# Fitting a minibinder to a YdhG-like domain

The surface covered on this target, a bacterial YdhG-like domain-containing protein, combines strands, loops bearing aromatic side chains, and a short acidic stretch of helix. Against it lies a helical minibinder of 74 residues.

Target sequence: MPALDPRIDTYIANSAAFAQPILLHLRAVVHQACPDVAETIKWSKPFFLYQGMLCHMAAFKAHCIFGFWKGEELLAPADNKAGEAMGHFGRLTAVADLPAVDVLESYIWQAMALNAQK

Starting binder: QYSPYFAEFAPFFFILIKVLKKKGREKDLERLKKAMKSEEAGKVLEELMEKYPEELEEMAPIISEEEFEEWLAQ

Here is the predicted structure of the unmutated complex.
């Protein structure tokens, strides 16, 4: 069963109307990719934990953010030079600003593997 | 120009800056500000956030969304 933190339910409910579907979508994708994920509030923002800090999400007045805690380590390409902006999602104002669910899951699985190695 | 990691973790950089200023940790503050524009942003953020865990949790709820947005616009 998914481990849900009711403080994140409260956070989403208190966020701006445009943000609620974005945060719900992100939360669902994280649990789909990582069934063992734990939820918490850290520094007043939703965080997801899997053998350490995995990722976080937040909503502001005009946009949302989503980021991987070890994103710079996680997304460094084996074949490519540094400078590629893989896995950085920018200012989110709609679900459509995010990559497809299977792409998000791929990033989440990579972050899980990095945490498991440590 | 700030790293892509900074854009996604900016609220936590701001909280940490406030803590470092309050504690008078000028060398750590200078290091953090420099890292925000480099590929070391995540490493330095993680390192410094682990150094001040109680101070960060005390500071985080005090900072308003408006204050953060104004800082980010600079």
């Amino acid at each position: 069963m998914p481990a849900l933190d009711p403080r994140i339910d409260t956070y989403i409910a208190n966020s701006a109307a445009f943000a609620q579907p974005i945060l719900l979508h992100l939360r669902a994708v994280v649990h789909q990719a990582c069934p063992d994920v734990a939820e918490t509030i850290k520094w007043s923002k939703p965080f997801f934990l899997y053998q350490g800090m995995l990722c976080h999400m937040a909503a502001f007045k005009a946009h949302c953010i989503f980021g991987f805690w070890k994103g710079e380590e996680l997304l460094a390409p084996a074949d490519n030079k540094a400078g590629e902006a893989m896995g950085h999602f920018g200012r989110l104002t709609a679900v459509a600003d995010l990559p497809a669910v299977d792409v998000l899951e791929s990033y989440i699985w990579q972050a899980m593997a990095l945490n498991a190695q440590k | 120009q700030y790293s892509p990691y900074f854009a996604e973790f900016a609220p936590f950089f701001f909280i940490l800056i406030k803590v470092l200023k309050k504690k008078g940790r000028e060398k750590d503050l200078e290091r953090l500000k420099k890292a925000m524009k480099s590929e070391e942003a995540g490493k330095v953020l993680e390192e410094l956030m682990e150094k001040y865990p109680e101070e960060l949790e005390e500071m985080a709820p005090i900072i308003s969304e408006e204050e953060f947005e104004e800082w980010l616009a600079q």

All structures and binding effects here are computed, not measured. Each trial makes an edit to the incumbent, the best design so far, and is compared with it.

## 1. G42P

Suppose G42P were present: would the design bind more poorly? Yes, it is predicted to. The backbone of the binder's Gly42, in helix 3, hydrogen-bonds to target Glu72. The proline variant cannot be placed reliably on the target, perhaps because proline distorts the helix and has no backbone NH to donate.

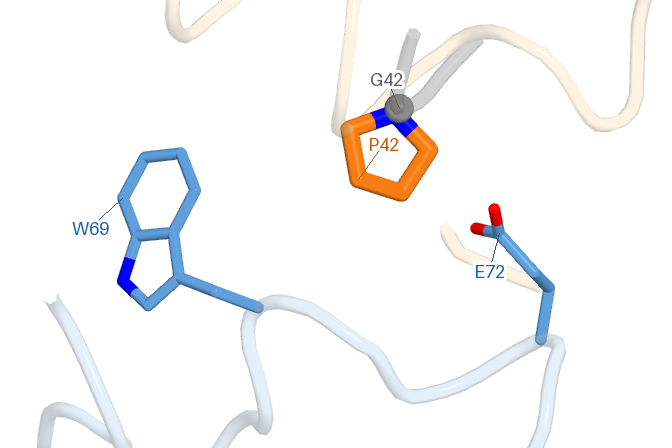
G42P, with the old residue in gray, the new in orange, and target Trp69 and Glu72 in blue. Dashes in these pictures mark polar contacts in a single prediction; the text counts only contacts that most of the models share.

## 2. E46R

Before E46R goes on an order sheet, does it hurt binding? No, it is predicted to help greatly, and it joins the incumbent. In helix 3, the binder's Glu46 rests against target Trp69. Arginine keeps that contact, hydrogen-bonds to the Trp69 backbone and forms a salt bridge with target Glu72. A positive charge likely suits this acidic patch.

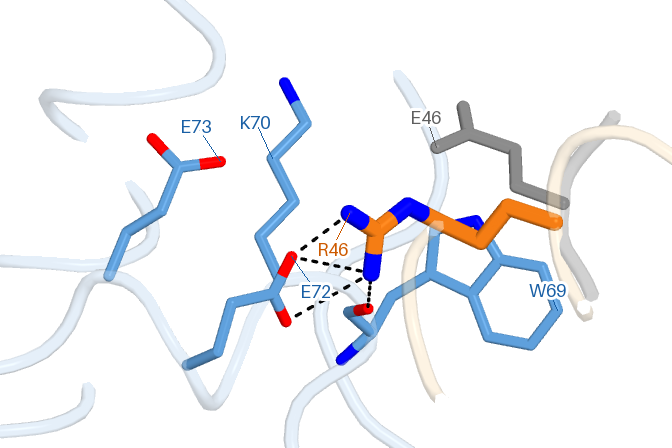
E46R beside target Trp69, Lys70, Glu72 and Glu73.

## 3. L72H

What does L72H do to binding? It weakens predicted binding. The binder's Leu72, in helix 5, only grazes target His63, and histidine finds no lasting partner. So faint a contact hardly explains the loss.

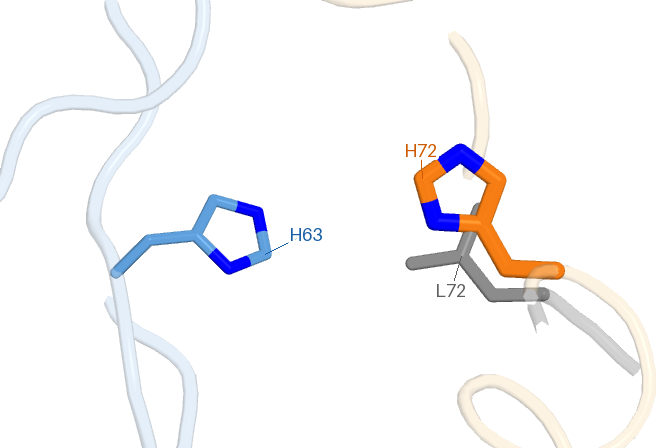
L72H with target His63.

## 4. R46F

Would R46F make this a poorer binder? Yes, the prediction is poorer. Phenylalanine at binder position 46 still meets target Trp69, but gives up the hydrogen bond to its backbone and the salt bridge to target Glu72. Contacts gained elsewhere apparently do not compensate.

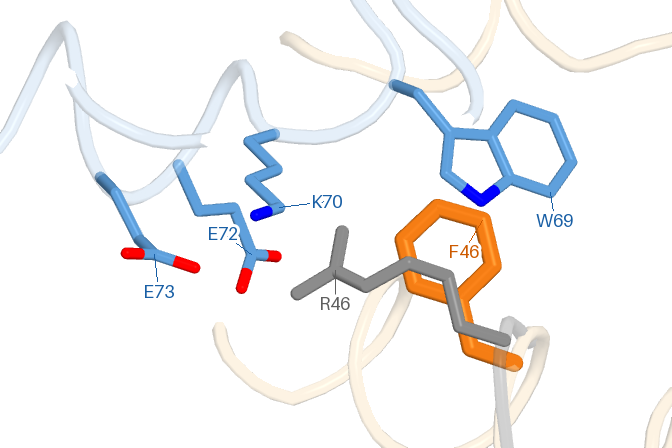
R46F beside target Trp69, Lys70, Glu72 and Glu73.

## 5. I15W

Would ordering I15W cost any binding? Yes, predicted binding suffers badly. The binder's Ile15, in helix 1, brushes target Trp43, and the variant has no dependable bound arrangement. The bulky indole may simply not fit.

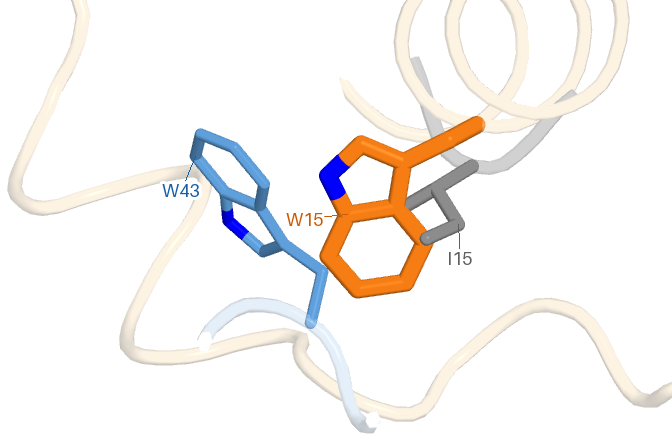
I15W with target Trp43.

## 6. Y5F

How does Y5F affect binding? Predicted binding holds steady, and the incumbent stays. The binder's Tyr5, in helix 1, lies against target Gly71 and Glu72 and hydrogen-bonds to the latter's backbone. Phenylalanine loses the bond and only skims the surface, suggesting that these contacts contribute little.

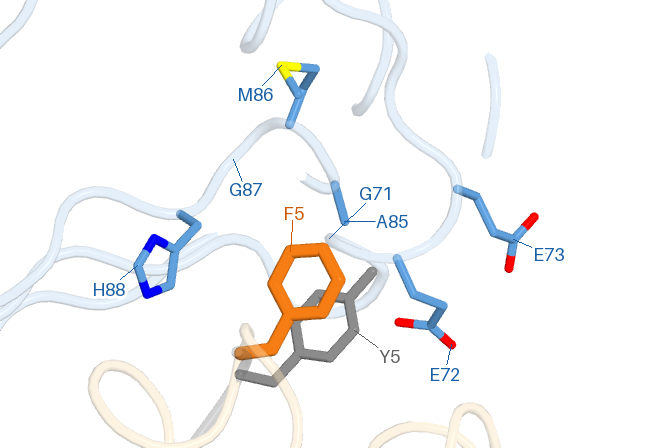
Y5F near target Gly71, Glu72 and His88.

## 7. M49L

Suppose M49L were present: would binding be poorer? No, it is computed to be about as good, and methionine stays. The binder's Met49, in helix 3, leans on target Trp43. Leucine, similarly hydrophobic, reaches target Trp69 as well, without evident benefit.

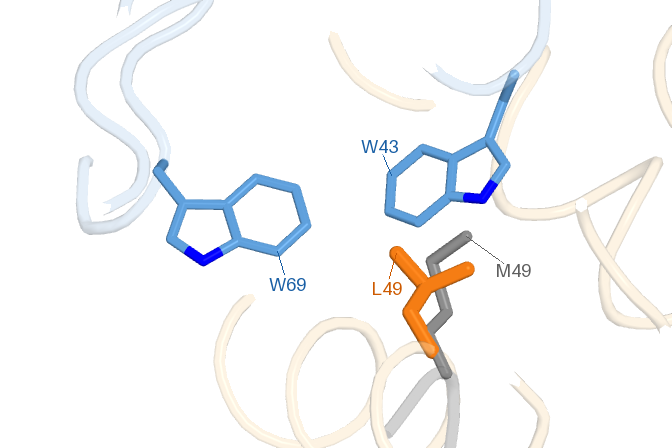
M49L with target Trp43 and Trp69.

## 8. P11V

Before we order P11V, does it hurt binding? No, it is modelled as essentially neutral, and it is not kept. In helix 1, the binder's Pro11 contacts target Phe60 and Ile65. Valine keeps Phe60 and trades Ile65 for target Lys45, so either small nonpolar residue seems to serve.

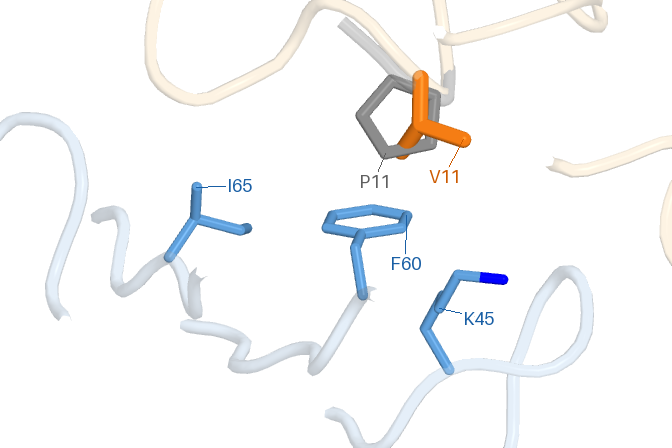
P11V with target Lys45, Phe60 and Ile65.

## 9. Y5Q

What does Y5Q do to binding? Nothing notable is predicted, so the binder keeps Tyr5. Glutamine leaves target Gly71 and Glu72 and settles against target His88. An aromatic ring appears dispensable here.

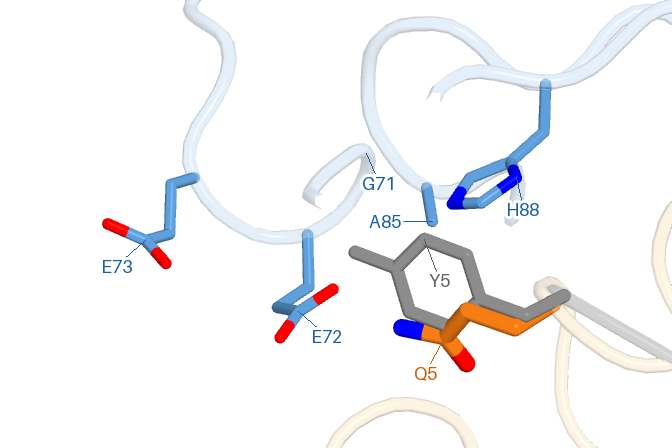
Y5Q near target Gly71, Glu72 and His88.

## 10. R46L

With R46L, would the design be a poorer binder? Yes, it is expected to be. Leucine at binder position 46 retains contact with target Trp69 but loses the hydrogen bond to its backbone and the salt bridge to target Glu72. As with phenylalanine, hydrophobic contact seems an inadequate substitute for arginine's polar interactions.

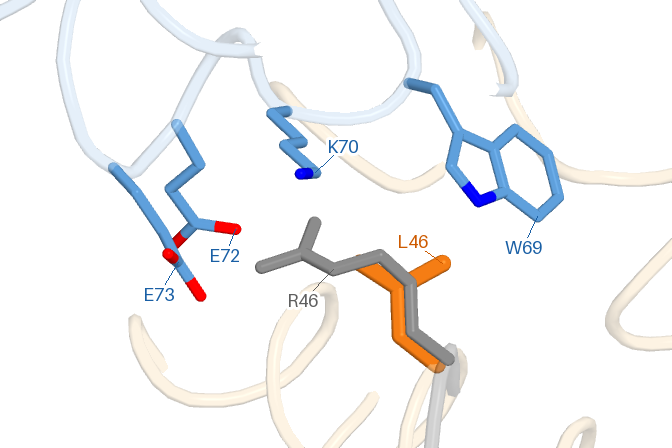
R46L beside target Trp69, Lys70, Glu72 and Glu73.

## 11. E8D

If E8D goes on the order sheet, does binding suffer? No, predicted binding improves, and the edit is carried forward. The binder's Glu8, in helix 1, sits against target Phe66 and Gly67, with its backbone hydrogen-bonded to target His56. Aspartate preserves all this, while touching target His88 and hydrogen-bonding to the backbone of target Phe89 and Gly90. The shorter side chain probably positions its carboxylate better for that loop.

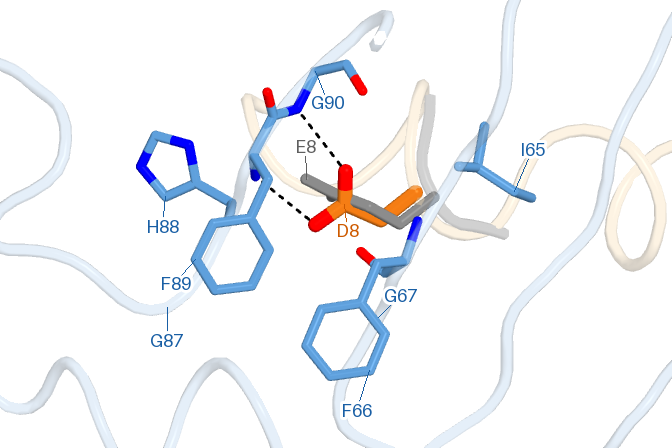
E8D among target Phe66, Gly67, His88, Phe89 and Gly90.

## 12. M49L

What does M49L do now that the binder has Asp8? Computed binding holds steady, and the edit is left out. Leucine again adds target Trp69 to the Trp43 contact, and the binder's Glu57 gains a hydrogen bond to target Trp43. Extra contacts need not mean a better design.

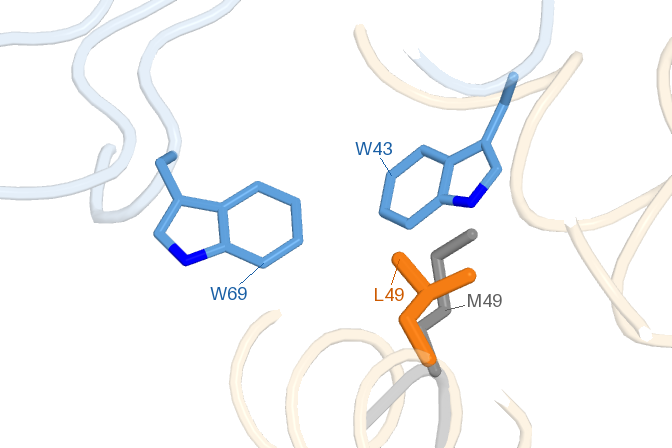
M49L with target Trp43 and Trp69.

## 13. L56A

Suppose L56A were present: would this be a poorer binder? No, a better one by prediction, and it becomes the incumbent. In helix 4, the binder's Leu56 presses on target Trp43, which alanine scarcely reaches. A salt bridge between binder Arg46 and target Glu73 also disappears. These losses do not explain the gain, though a smaller residue might relieve crowding.

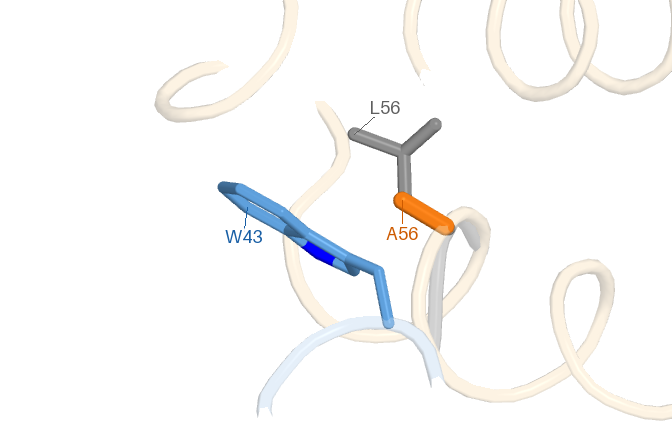
L56A with target Trp43.

## 14. F68L

Would ordering F68L harm binding? No, its predicted effect is essentially neutral, and the incumbent stands. Both the binder's Phe68, in helix 5, and its leucine replacement rest on target Phe60, suggesting that nonpolar contact suffices without a ring.

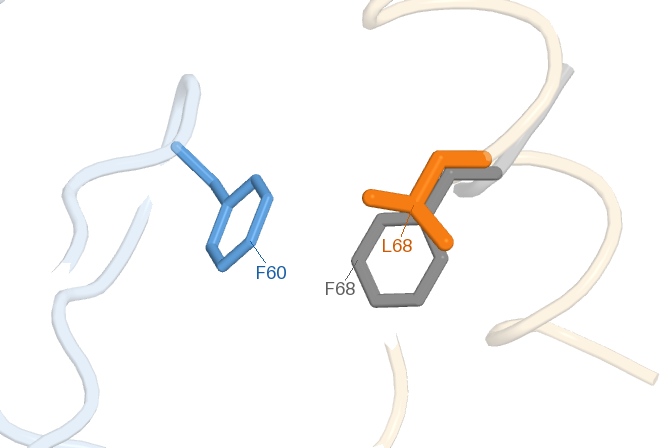
F68L with target Phe60.

## 15. P61Y

How does P61Y change binding? It weakens modelled binding. The binder's Pro61, in helix 4, makes only glancing contact with target Ser44, and so does tyrosine. The contacts leave this result unexplained.

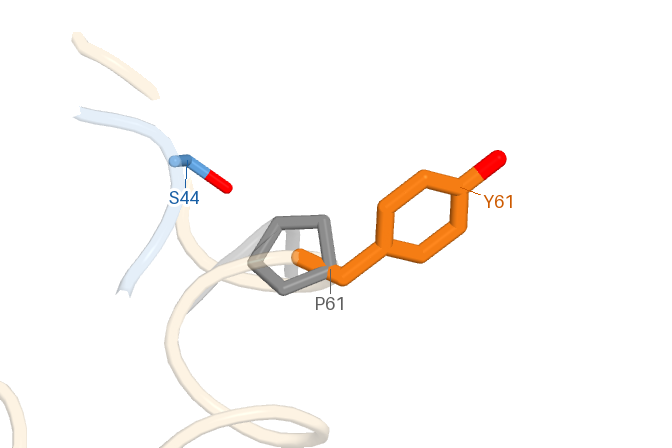
P61Y with target Ser44.

## 16. Y5S

Would a binder carrying Y5S hold the target more poorly? Yes, according to the prediction. In this incumbent, binder Tyr5 contacts target Trp69, Gly71 and His88 and hydrogen-bonds to the Trp69 backbone. Serine keeps only His88. Since phenylalanine and glutamine are tolerated, serine may be too short, although those trials use an earlier incumbent.

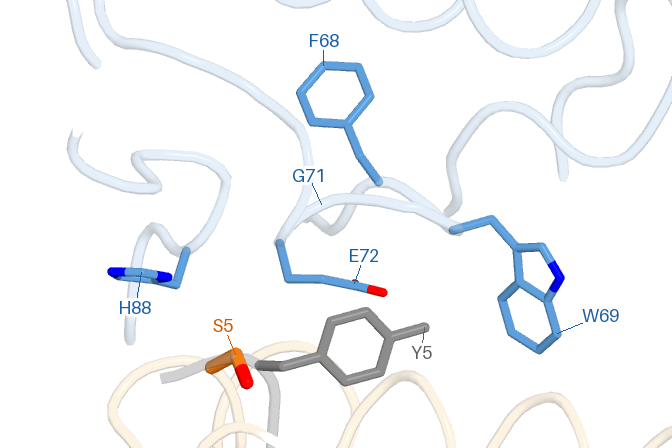
Y5S near target Trp69, Gly71 and His88.

## 17. E57L

Before E57L is ordered, does it hurt binding? Yes, predicted binding falls sharply. The binder's Glu57, in helix 4, forms a salt bridge with target Lys42, lies against target Trp43 and hydrogen-bonds to its backbone. Leucine's side chain can make neither polar interaction, which may be why the variant has no trustworthy placement.

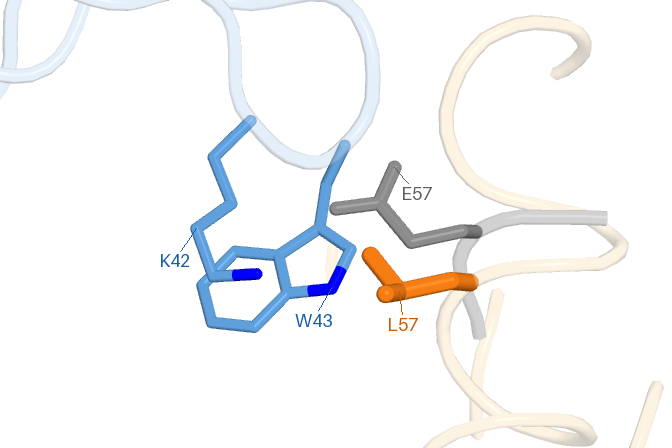
E57L, laid onto the earlier design's pose, with target Lys42 and Trp43.

## 18. F9N

What does F9N do to binding? It strengthens predicted binding and is kept. The binder's Phe9, in helix 1, covers target His56, Gly67, Phe68 and Trp69, whereas asparagine hydrogen-bonds to His56. Nearby, binder Phe12 gains target Trp69, binder Pro4 gains target Gly87, and target His88 exchanges binder Tyr5 for Ala7. The benefit may come from the new bond, this resettling, or both.

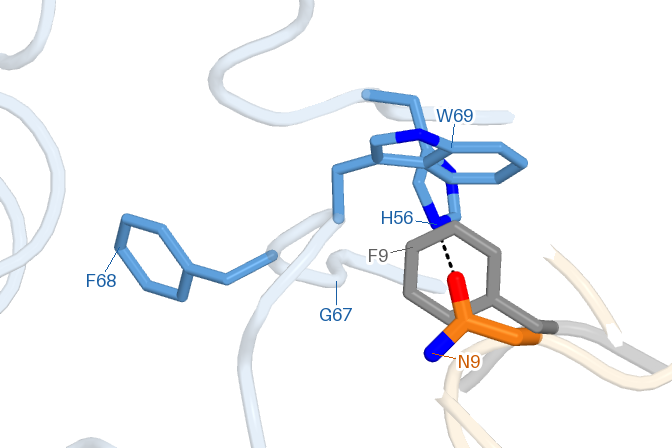
F9N with target His56, Gly67, Phe68 and Trp69.

## What this target wants from a binder

The best design overall carries E8D/F9N/E46R/L56A and is predicted to bind far better than the start.

Final binder: QYSPYFADNAPFFFILIKVLKKKGREKDLERLKKAMKSEEAGKVLRELMEKYPEEAEEMAPIISEEEFEEWLAQ

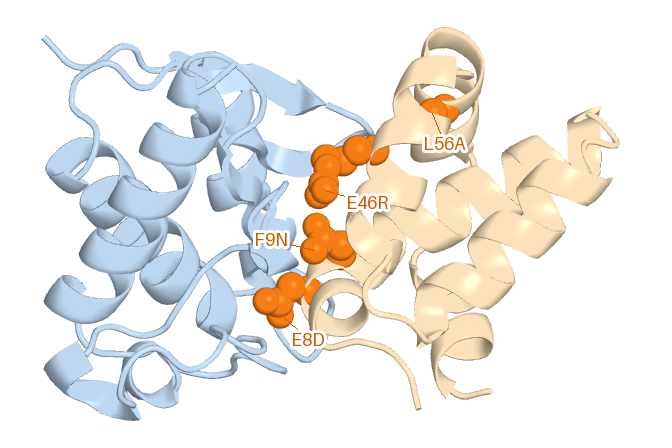
The final complex, with the target in pale blue, the binder in pale orange, and side chains that differ from the start as orange spheres.

The predictions favor well-placed polar groups around a hydrophobic center. In that center, the binder's Phe12 and Met49 meet target Trp43 and Trp69, while binder Pro11 and Phe68 cover target Phe60. The favored polar pairings are binder Arg46 with target Glu72, binder Glu57 with target Lys42, binder Asp8 with the target backbone at Phe89, and binder Asn9 with target His56.

Elsewhere on the binder, the predictions prefer alanine to leucine at 56, and tolerate valine at 11, leucine at 49 or 68, and phenylalanine or glutamine at 5. They argue against serine at 5, proline at 42, histidine at 72, large aromatics at 15 or 61, and hydrophobic replacements for the charges at 46 and 57.